Mutating a minibinder against mouse sulfite oxidase

The target is the cytochrome b5 heme-binding domain of mouse mitochondrial sulfite oxidase.

Target sequence: PRMYSKEDVRSHNNPKTGVWVTLGSEVFDVTKFVDLHPGGPSKLMLAAGGPLEPFWALYAVHNQPHVRELLAEYKIGELN

Starting minibinder: MTRKEKYIRLAEVGKKIAKRHGAKKFENKLEDVIKNPDKKLSNPDDIIELLAIGLAVVYNYEDEAKSPEDKKDMKELKKLLKELM

Computed backbone of the complex, before any changes:
Amino acid sequence: PRMYSKEDVRSHNNPKTGVWVTLGSEVFDVTKFVDLHPGGPSKLMLAAGGPLEPFWALYAVHNQPHVRELLAEYKIGELN
Amino acid sequence: MTRKEKYIRLAEVGKKIAKRHGAKKFENKLEDVIKNPDKKLSNPDDIIELLAIGLAVVYNYEDEAKSPEDKKDMKELKKLLKELM
């Protein structure tokens, strides 16, 4: 898989450069999903450029298996 | 400290760390709590968001705390998160 640094992810924190997030060691480009996010674009943008874990843990709707399957469609690589 | 005071202190310490690292979106959200605590802390969704942002500051910047001040602020943020969650 393609490997990315934490700094690579951090620089992709807006729709202009792209919106990337991580979950564990996996990196996802969710730019096209921002406006489709059921919790609204602004909630997803809190995670932009960083880890999903803080938000994933506190908003239990993300525990459903279809959410992980949807997220997997946006995977672009892994963290170093 | 009362529970309310702990939430406000969490926002203050989190903002200090976020500002130091240029994390404007976290800084702005945490400032909202500091400036409007009665409004923000009466809404359960806003409290959950505050805790999530506090955790995000830890996840993003814990390994970048270099100076004694950075380490002290991070330790306090983690302590407050532990007490409030």

All structures and outcomes here come from computational predictions, assessed where the two proteins meet, and none is measured.

What happens if p.Glu49Arg reverses a charge on the binder's third helix? The modelled interface deteriorates, and the starting design remains the baseline. Glu49 forms a salt bridge with target Lys43 and rests against target Leu46, whereas the arginine variant cannot be placed reliably. Putting a positive charge beside Lys43 probably turns attraction into repulsion.

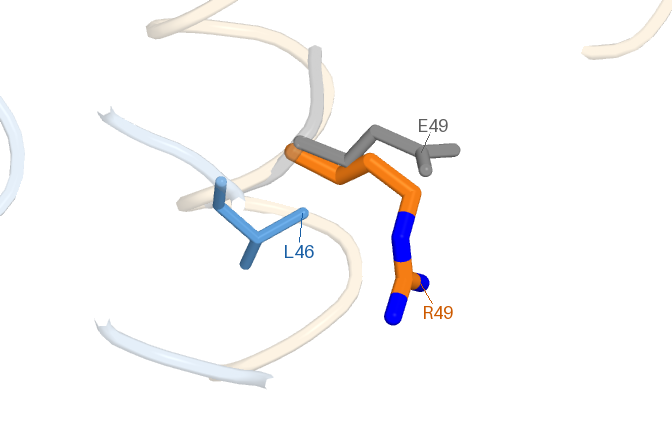
The p.Glu49Arg site near target Leu46, with the old binder laid onto the new pose, the old side chain gray, the new one orange and the target blue. Throughout, dashed lines are the polar contacts of just the one model drawn; a bond that most other predictions lack is treated as absent in the text.

What about p.Ile48Lys and p.Ala52Leu together, on the same helix? The modelled interface improves, and this variant becomes the baseline. Ile48 meets only target Tyr59, while Lys48 also lies against target Leu58 and hydrogen bonds to its backbone. Leu52 keeps alanine's contact with target Phe55 and adds Pro54 and Leu58. Fuller coverage of this hydrophobic patch seems to outweigh the loss of binder Glu49's salt bridge.

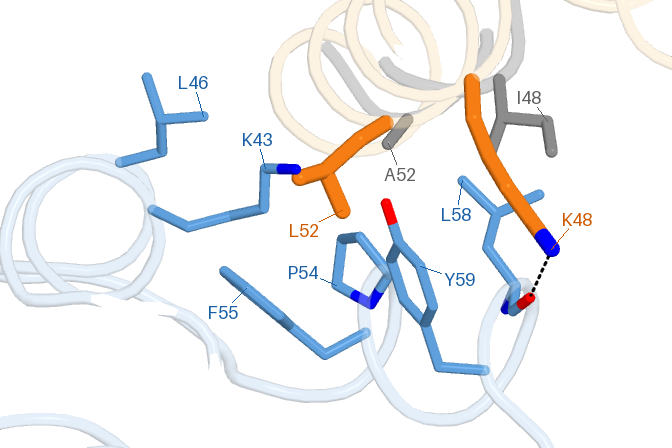
Mutations p.Ile48Lys and p.Ala52Leu with target Lys43, Leu46, Pro54, Phe55, Leu58 and Tyr59.

What if p.Lys48Ile undoes half of that pair? The modelled interface deteriorates, so lysine stays. The restored isoleucine only grazes target Leu58 and Tyr59, and the hydrogen bond disappears. Lys48 therefore contributes when Leu52 is present, perhaps because a long, flexible chain reaches a surface that a shorter, branched one cannot.

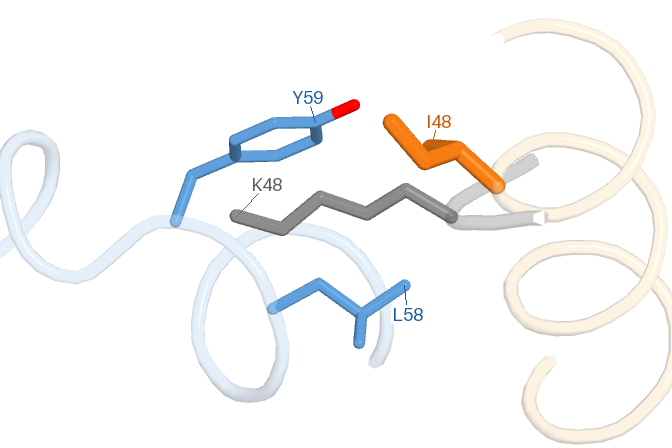
The p.Lys48Ile site beside target Leu58 and Tyr59.

How does the binder fare with p.Ala56Ile and p.Glu64Asp in helix 3, plus p.Met85Gln at its tail? Its modelled interface deteriorates, and the baseline stands. Ile56 settles against target Pro54 and Phe55, where alanine hardly reaches Pro54. However, Asp64 keeps only the Arg10 salt bridge of those Glu64 makes with target Lys6 and Arg10, and Gln85 gives up methionine's contact with target Leu58. No single mutation can be blamed from this variant.

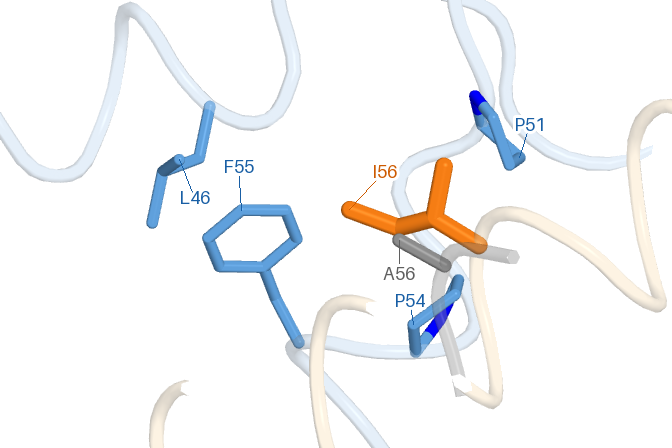
Mutation p.Ala56Ile among target Leu46, Pro51, Pro54 and Phe55.

What does an aromatic ring do midway along helix 3, with p.Leu55Tyr? The modelled interface deteriorates, and leucine is retained. Leu55 touches target Pro54 and Leu58, but tyrosine keeps only Pro54. The binder shifts, and its Lys25 loses hydrogen bonds to the target backbone at Met45, Leu46 and Ala48. The ring may be too bulky for the original fit.

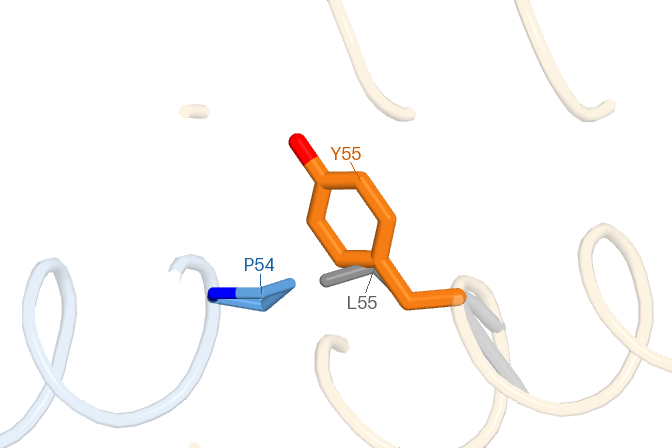
Mutation p.Leu55Tyr near target Pro54, with the old binder laid onto the new pose.

And if the tail alone changes, through p.Met85Asn? The modelled interface is essentially unchanged, and the baseline keeps methionine. Asn85 only brushes target Leu58, against which Met85 sits, while binder Glu49 regains its salt bridge to target Lys43. Either the tail contact matters little or changes elsewhere offset its loss.

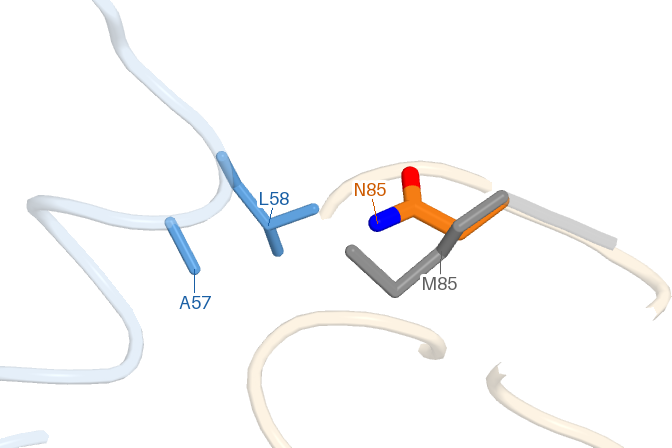
The p.Met85Asn site with target Ala57 and Leu58.

What follows when p.Lys48Phe accompanies p.Leu55Tyr? The modelled interface deteriorates sharply, and the pair is dropped. In the baseline, both positions press against target Leu58; with the two rings, no dependable arrangement emerges. Rigid bulk at both sites plausibly crowds this patch, though phenylalanine is not tested alone.

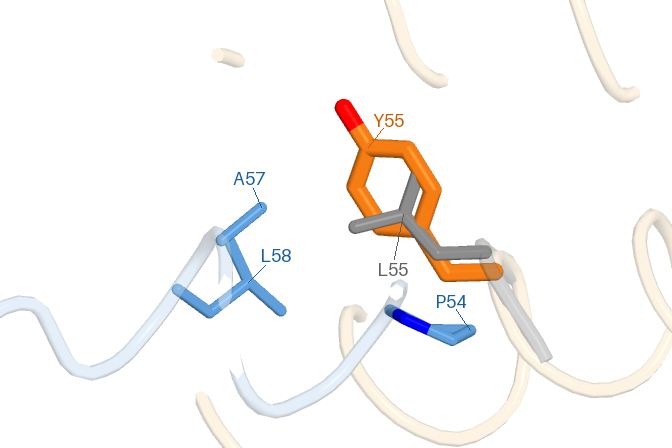
Mutation p.Leu55Tyr with target Pro54, Ala57 and Leu58.

Where do p.Ile47Glu, p.Asn60Arg and p.Glu64Asp, all in helix 3, take the design? The modelled interface improves, and all three enter the baseline. Arg60 keeps asparagine's contact with target Pro51 and the bond from its own backbone to target Arg10, and adds hydrogen bonds to the target backbone at Leu46, Ala47 and Ala48. Asp64 retains the salt bridge to target Arg10 but not Lys6, and position 47 has no lasting contact before or after. Arginine's long reach and hydrogen bond donors suit exposed carbonyls, which offers a possible explanation, but its effect is not isolated.

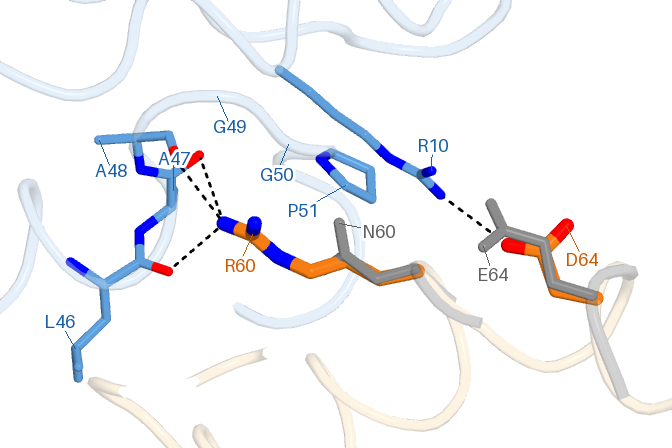
Mutations p.Asn60Arg and p.Glu64Asp with target Arg10 and the stretch from Leu46 to Pro51.

What does p.Ala56Ile do by itself? The modelled interface improves slightly, and the mutation is carried forward. Alanine scarcely meets target Pro54, whereas isoleucine lies against both Pro54 and Leu46, although binder Leu52 lets go of the latter. It appears to fill a small hydrophobic gap. A mutation from an unsuccessful combination can thus help in another setting.

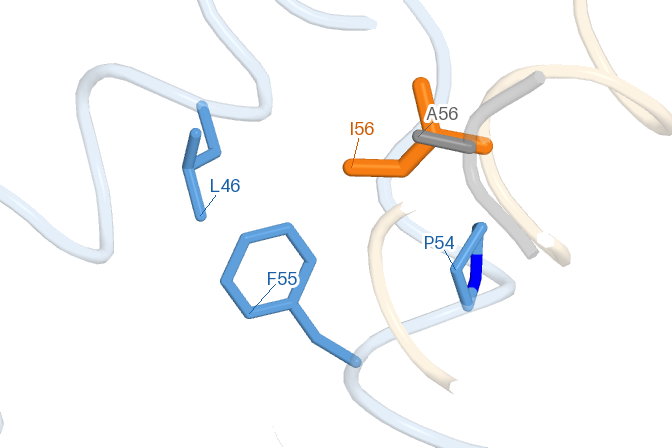
The p.Ala56Ile site with target Leu46, Pro54 and Phe55.

How do p.Leu55Met and p.Arg60Gln compare with that baseline? The modelled interface deteriorates, so neither is kept. Met55 adds target Ala57 to leucine's contacts, but Gln60 lacks arginine's hydrogen bonds to the target backbone from Leu46 to Ala48. Losing those bonds is a likely cost, though the two mutations cannot be separated here.

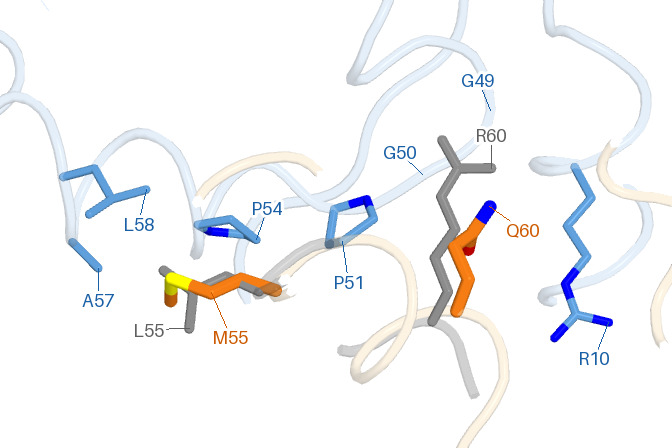
Mutations p.Leu55Met and p.Arg60Gln with target residues including Arg10, Pro51, Pro54, Ala57 and Leu58.

What comes of p.Leu51Phe in helix 3 with p.Met85Val in the tail? The modelled interface deteriorates, leaving the baseline as it is. Phe51 meets target Leu58 just as leucine does, but Val85 no longer reaches it. Binder Leu55 also loses Leu58, and Lys48 loses its hydrogen bond there, suggesting that the pair disturbs the fit around this target residue.

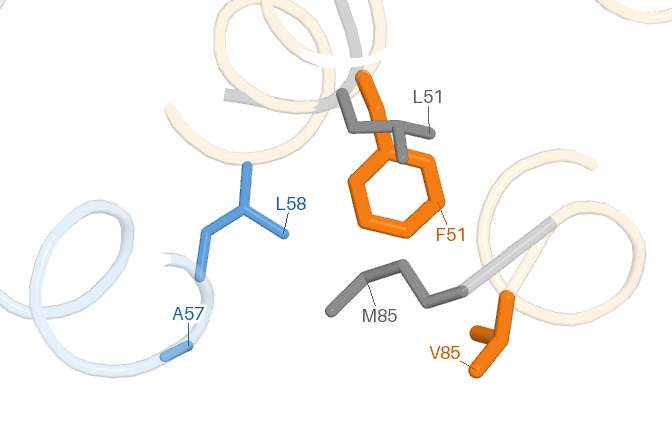
Mutations p.Leu51Phe and p.Met85Val beside target Ala57 and Leu58.

How is a ring at the tail, p.Met85Phe, received? The modelled interface deteriorates, and methionine stays. Phe85 keeps target Leu58 and adds Ala57, while binder Leu52 trades target Lys43 for Tyr59. These contacts do not explain the result; touching more residues need not make a design better.

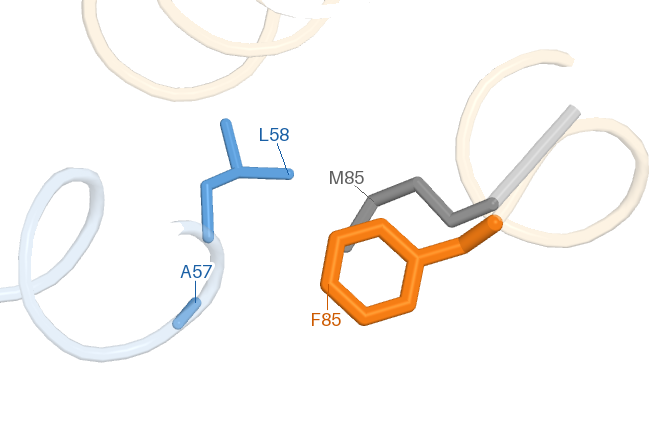
The p.Met85Phe site with target Ala57 and Leu58.

What if helix 3 carries two tryptophans, p.Leu52Trp and p.Asp64Trp? The modelled interface deteriorates greatly, and both are discarded. Baseline Leu52 nestles among target Lys43, Pro54, Phe55 and Leu58, and Asp64 pairs with target Arg10, but the variant has no trustworthy placement. Overfilling the first site, removing the charge at the second, or both could be responsible.

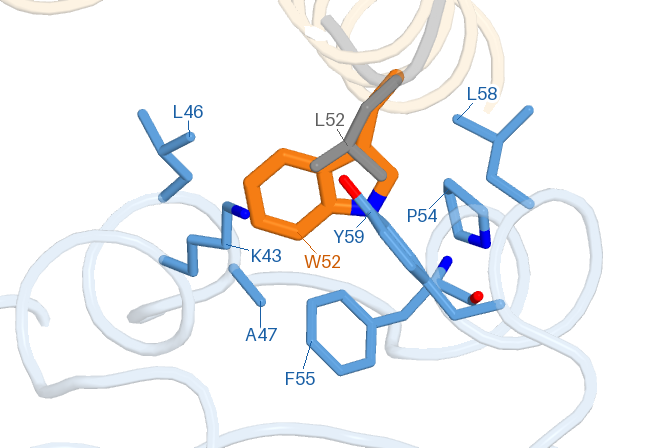
Mutation p.Leu52Trp amid target Lys43, Leu46, Ala47, Pro54, Phe55, Leu58 and Tyr59.

Does removing a charge with p.Lys48Met make a difference? The modelled interface holds about level, and the baseline keeps lysine. Methionine still lies along target Leu58 and Tyr59, without the hydrogen bond. Given isoleucine's poorer showing, a long, unbranched chain seems to matter more here than the charged tip.

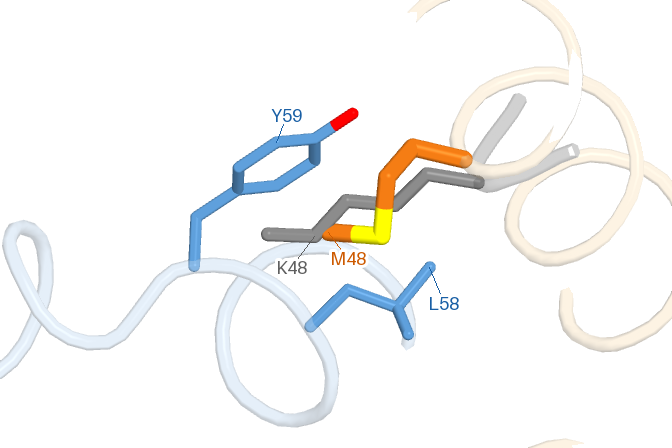
The p.Lys48Met site beside target Leu58 and Tyr59.

What about adding a charge in a binder loop, with p.Asn36Asp? There is little change in the modelled interface, and the mutation is not adopted. Neither asparagine nor aspartate makes a lasting contact with the target, which probably explains the indifference.

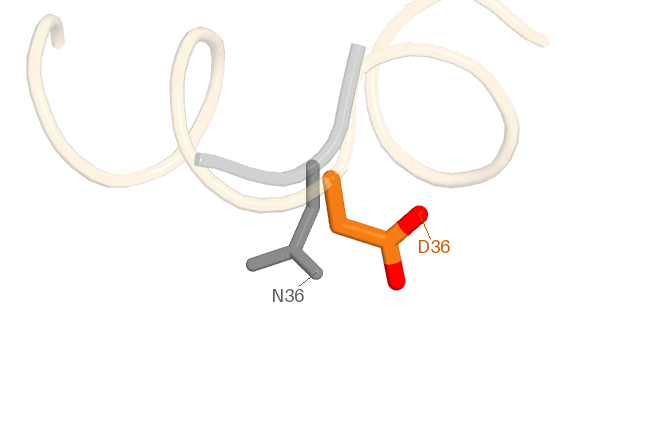
The p.Asn36Asp site, with no target residue close enough to draw.

What results from p.His21Asn in helix 1 together with p.Leu50Met and p.Leu51Lys in helix 3? The modelled interface deteriorates, and the baseline stands. Positions 21 and 50 do not engage the target in either form, and Lys51 still touches target Leu58, as leucine does. A charge may sit poorly against that nonpolar side chain, or the other mutations may disturb the binder's fold; the contacts do not settle it.

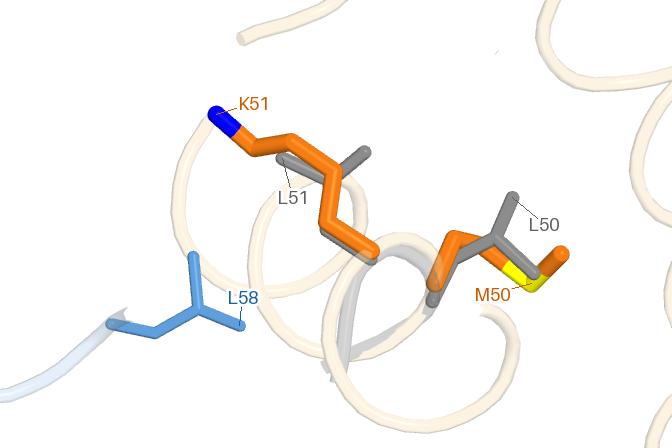
Mutations p.Leu51Lys and p.Leu50Met with target Leu58.

How does p.Asp63Tyr, near the end of helix 3, turn out? The modelled interface stays much the same, so aspartate remains. Asp63 only skims target Lys6 and tyrosine finds no steady partner, so this position seems peripheral.

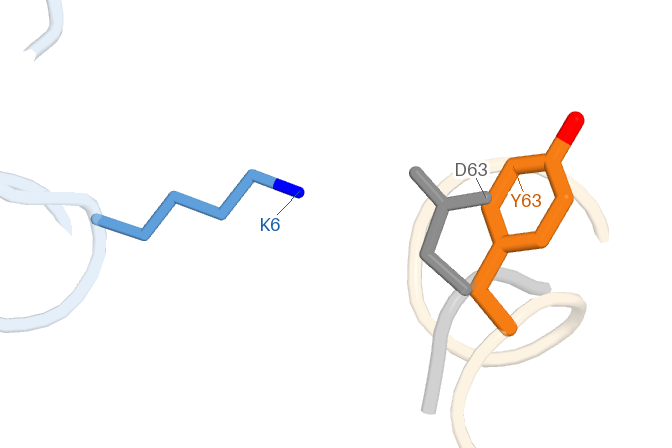
The p.Asp63Tyr site near target Lys6.

What happens when position 56 grows again, through p.Ile56Trp? The modelled interface deteriorates severely, and isoleucine is kept. Ile56 fits against target Leu46 and Pro54, whereas tryptophan leaves the binder's position uncertain. Alanine, isoleucine and tryptophan together suggest a space that takes a medium side chain but cannot hold a double ring.

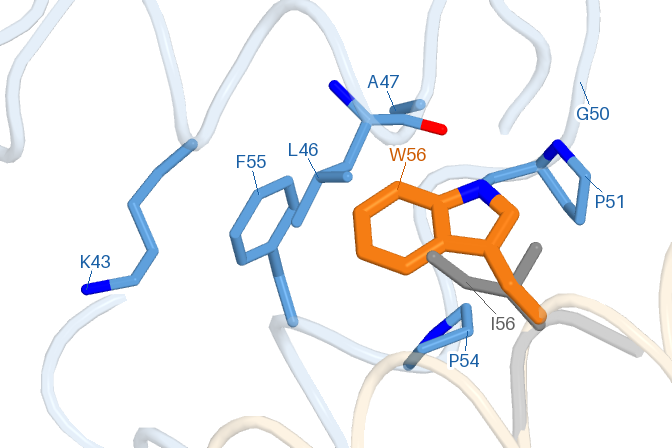
Mutation p.Ile56Trp among target residues including Lys43, Leu46, Pro51, Pro54 and Phe55.

And what does p.Lys25Leu do on helix 2? The modelled interface improves, and the variant becomes the baseline. Lysine's hydrogen bond to the backbone of target Met45 goes, and leucine only grazes target Leu46. Elsewhere, binder Leu52 exchanges target Lys43 for Tyr59, and binder Ile56 gains target Phe55. The benefit may be indirect, but the same shifts accompany the unfavorable p.Met85Phe, so they cannot fully explain it.

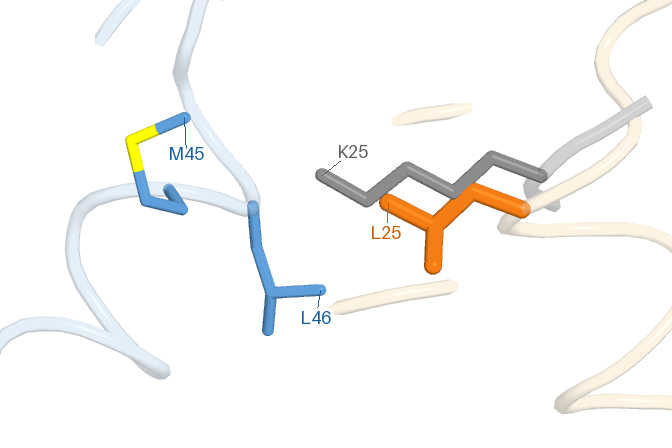
The p.Lys25Leu site with target Met45 and Leu46.

The best design overall carries p.Lys25Leu, p.Ile47Glu, p.Ile48Lys, p.Ala52Leu, p.Ala56Ile, p.Asn60Arg and p.Glu64Asp. Its modelled interface improves greatly on the start and is predicted with confidence.

Final sequence: MTRKEKYIRLAEVGKKIAKRHGAKLFENKLEDVIKNPDKKLSNPDDEKELLLIGLIVVYRYEDDAKSPEDKKDMKELKKLLKELM

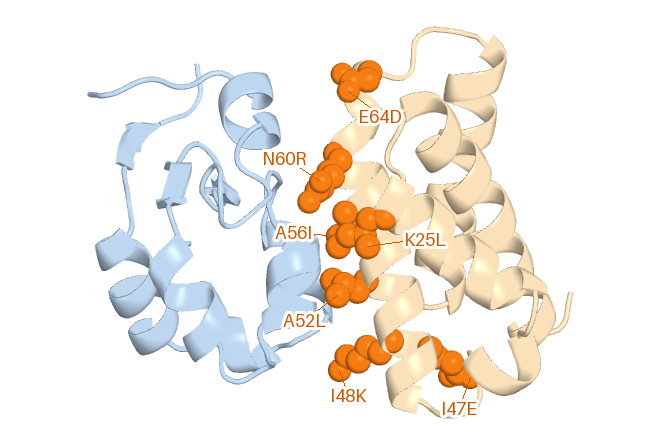
The whole final complex, with the target pale blue, the binder pale orange and side chains that differ from the start as orange spheres.

What, then, does this target want from a binder? The predictions favor a helix that lays medium-sized aliphatic side chains across target Leu46, Pro54, Phe55, Leu58 and Tyr59. Binder Leu51, Leu52, Leu55 and Ile56 supply them, joined by a long, flexible lysine or methionine at 48. Around them, binder Tyr59 covers target Pro51, Glu53 and Pro54, and binder Phe26 and Lys29 meet target Leu46. Leucine is preferred to lysine at binder position 25, while methionine and asparagine fare similarly at 85.

The favored design also has polar anchors: binder Glu49 opposite target Lys43, an acidic residue at 64 opposite target Arg10, and Arg60 reaching the target backbone from Leu46 to Ala48. The predictions argue against arginine at binder position 49, isoleucine at 48, tyrosine at 55, tryptophan at 56 and phenylalanine at 85. Rings at 48, 51, 52 and 64, lysine at 51 and glutamine at 60 also merit caution, although that evidence comes only from combined mutations.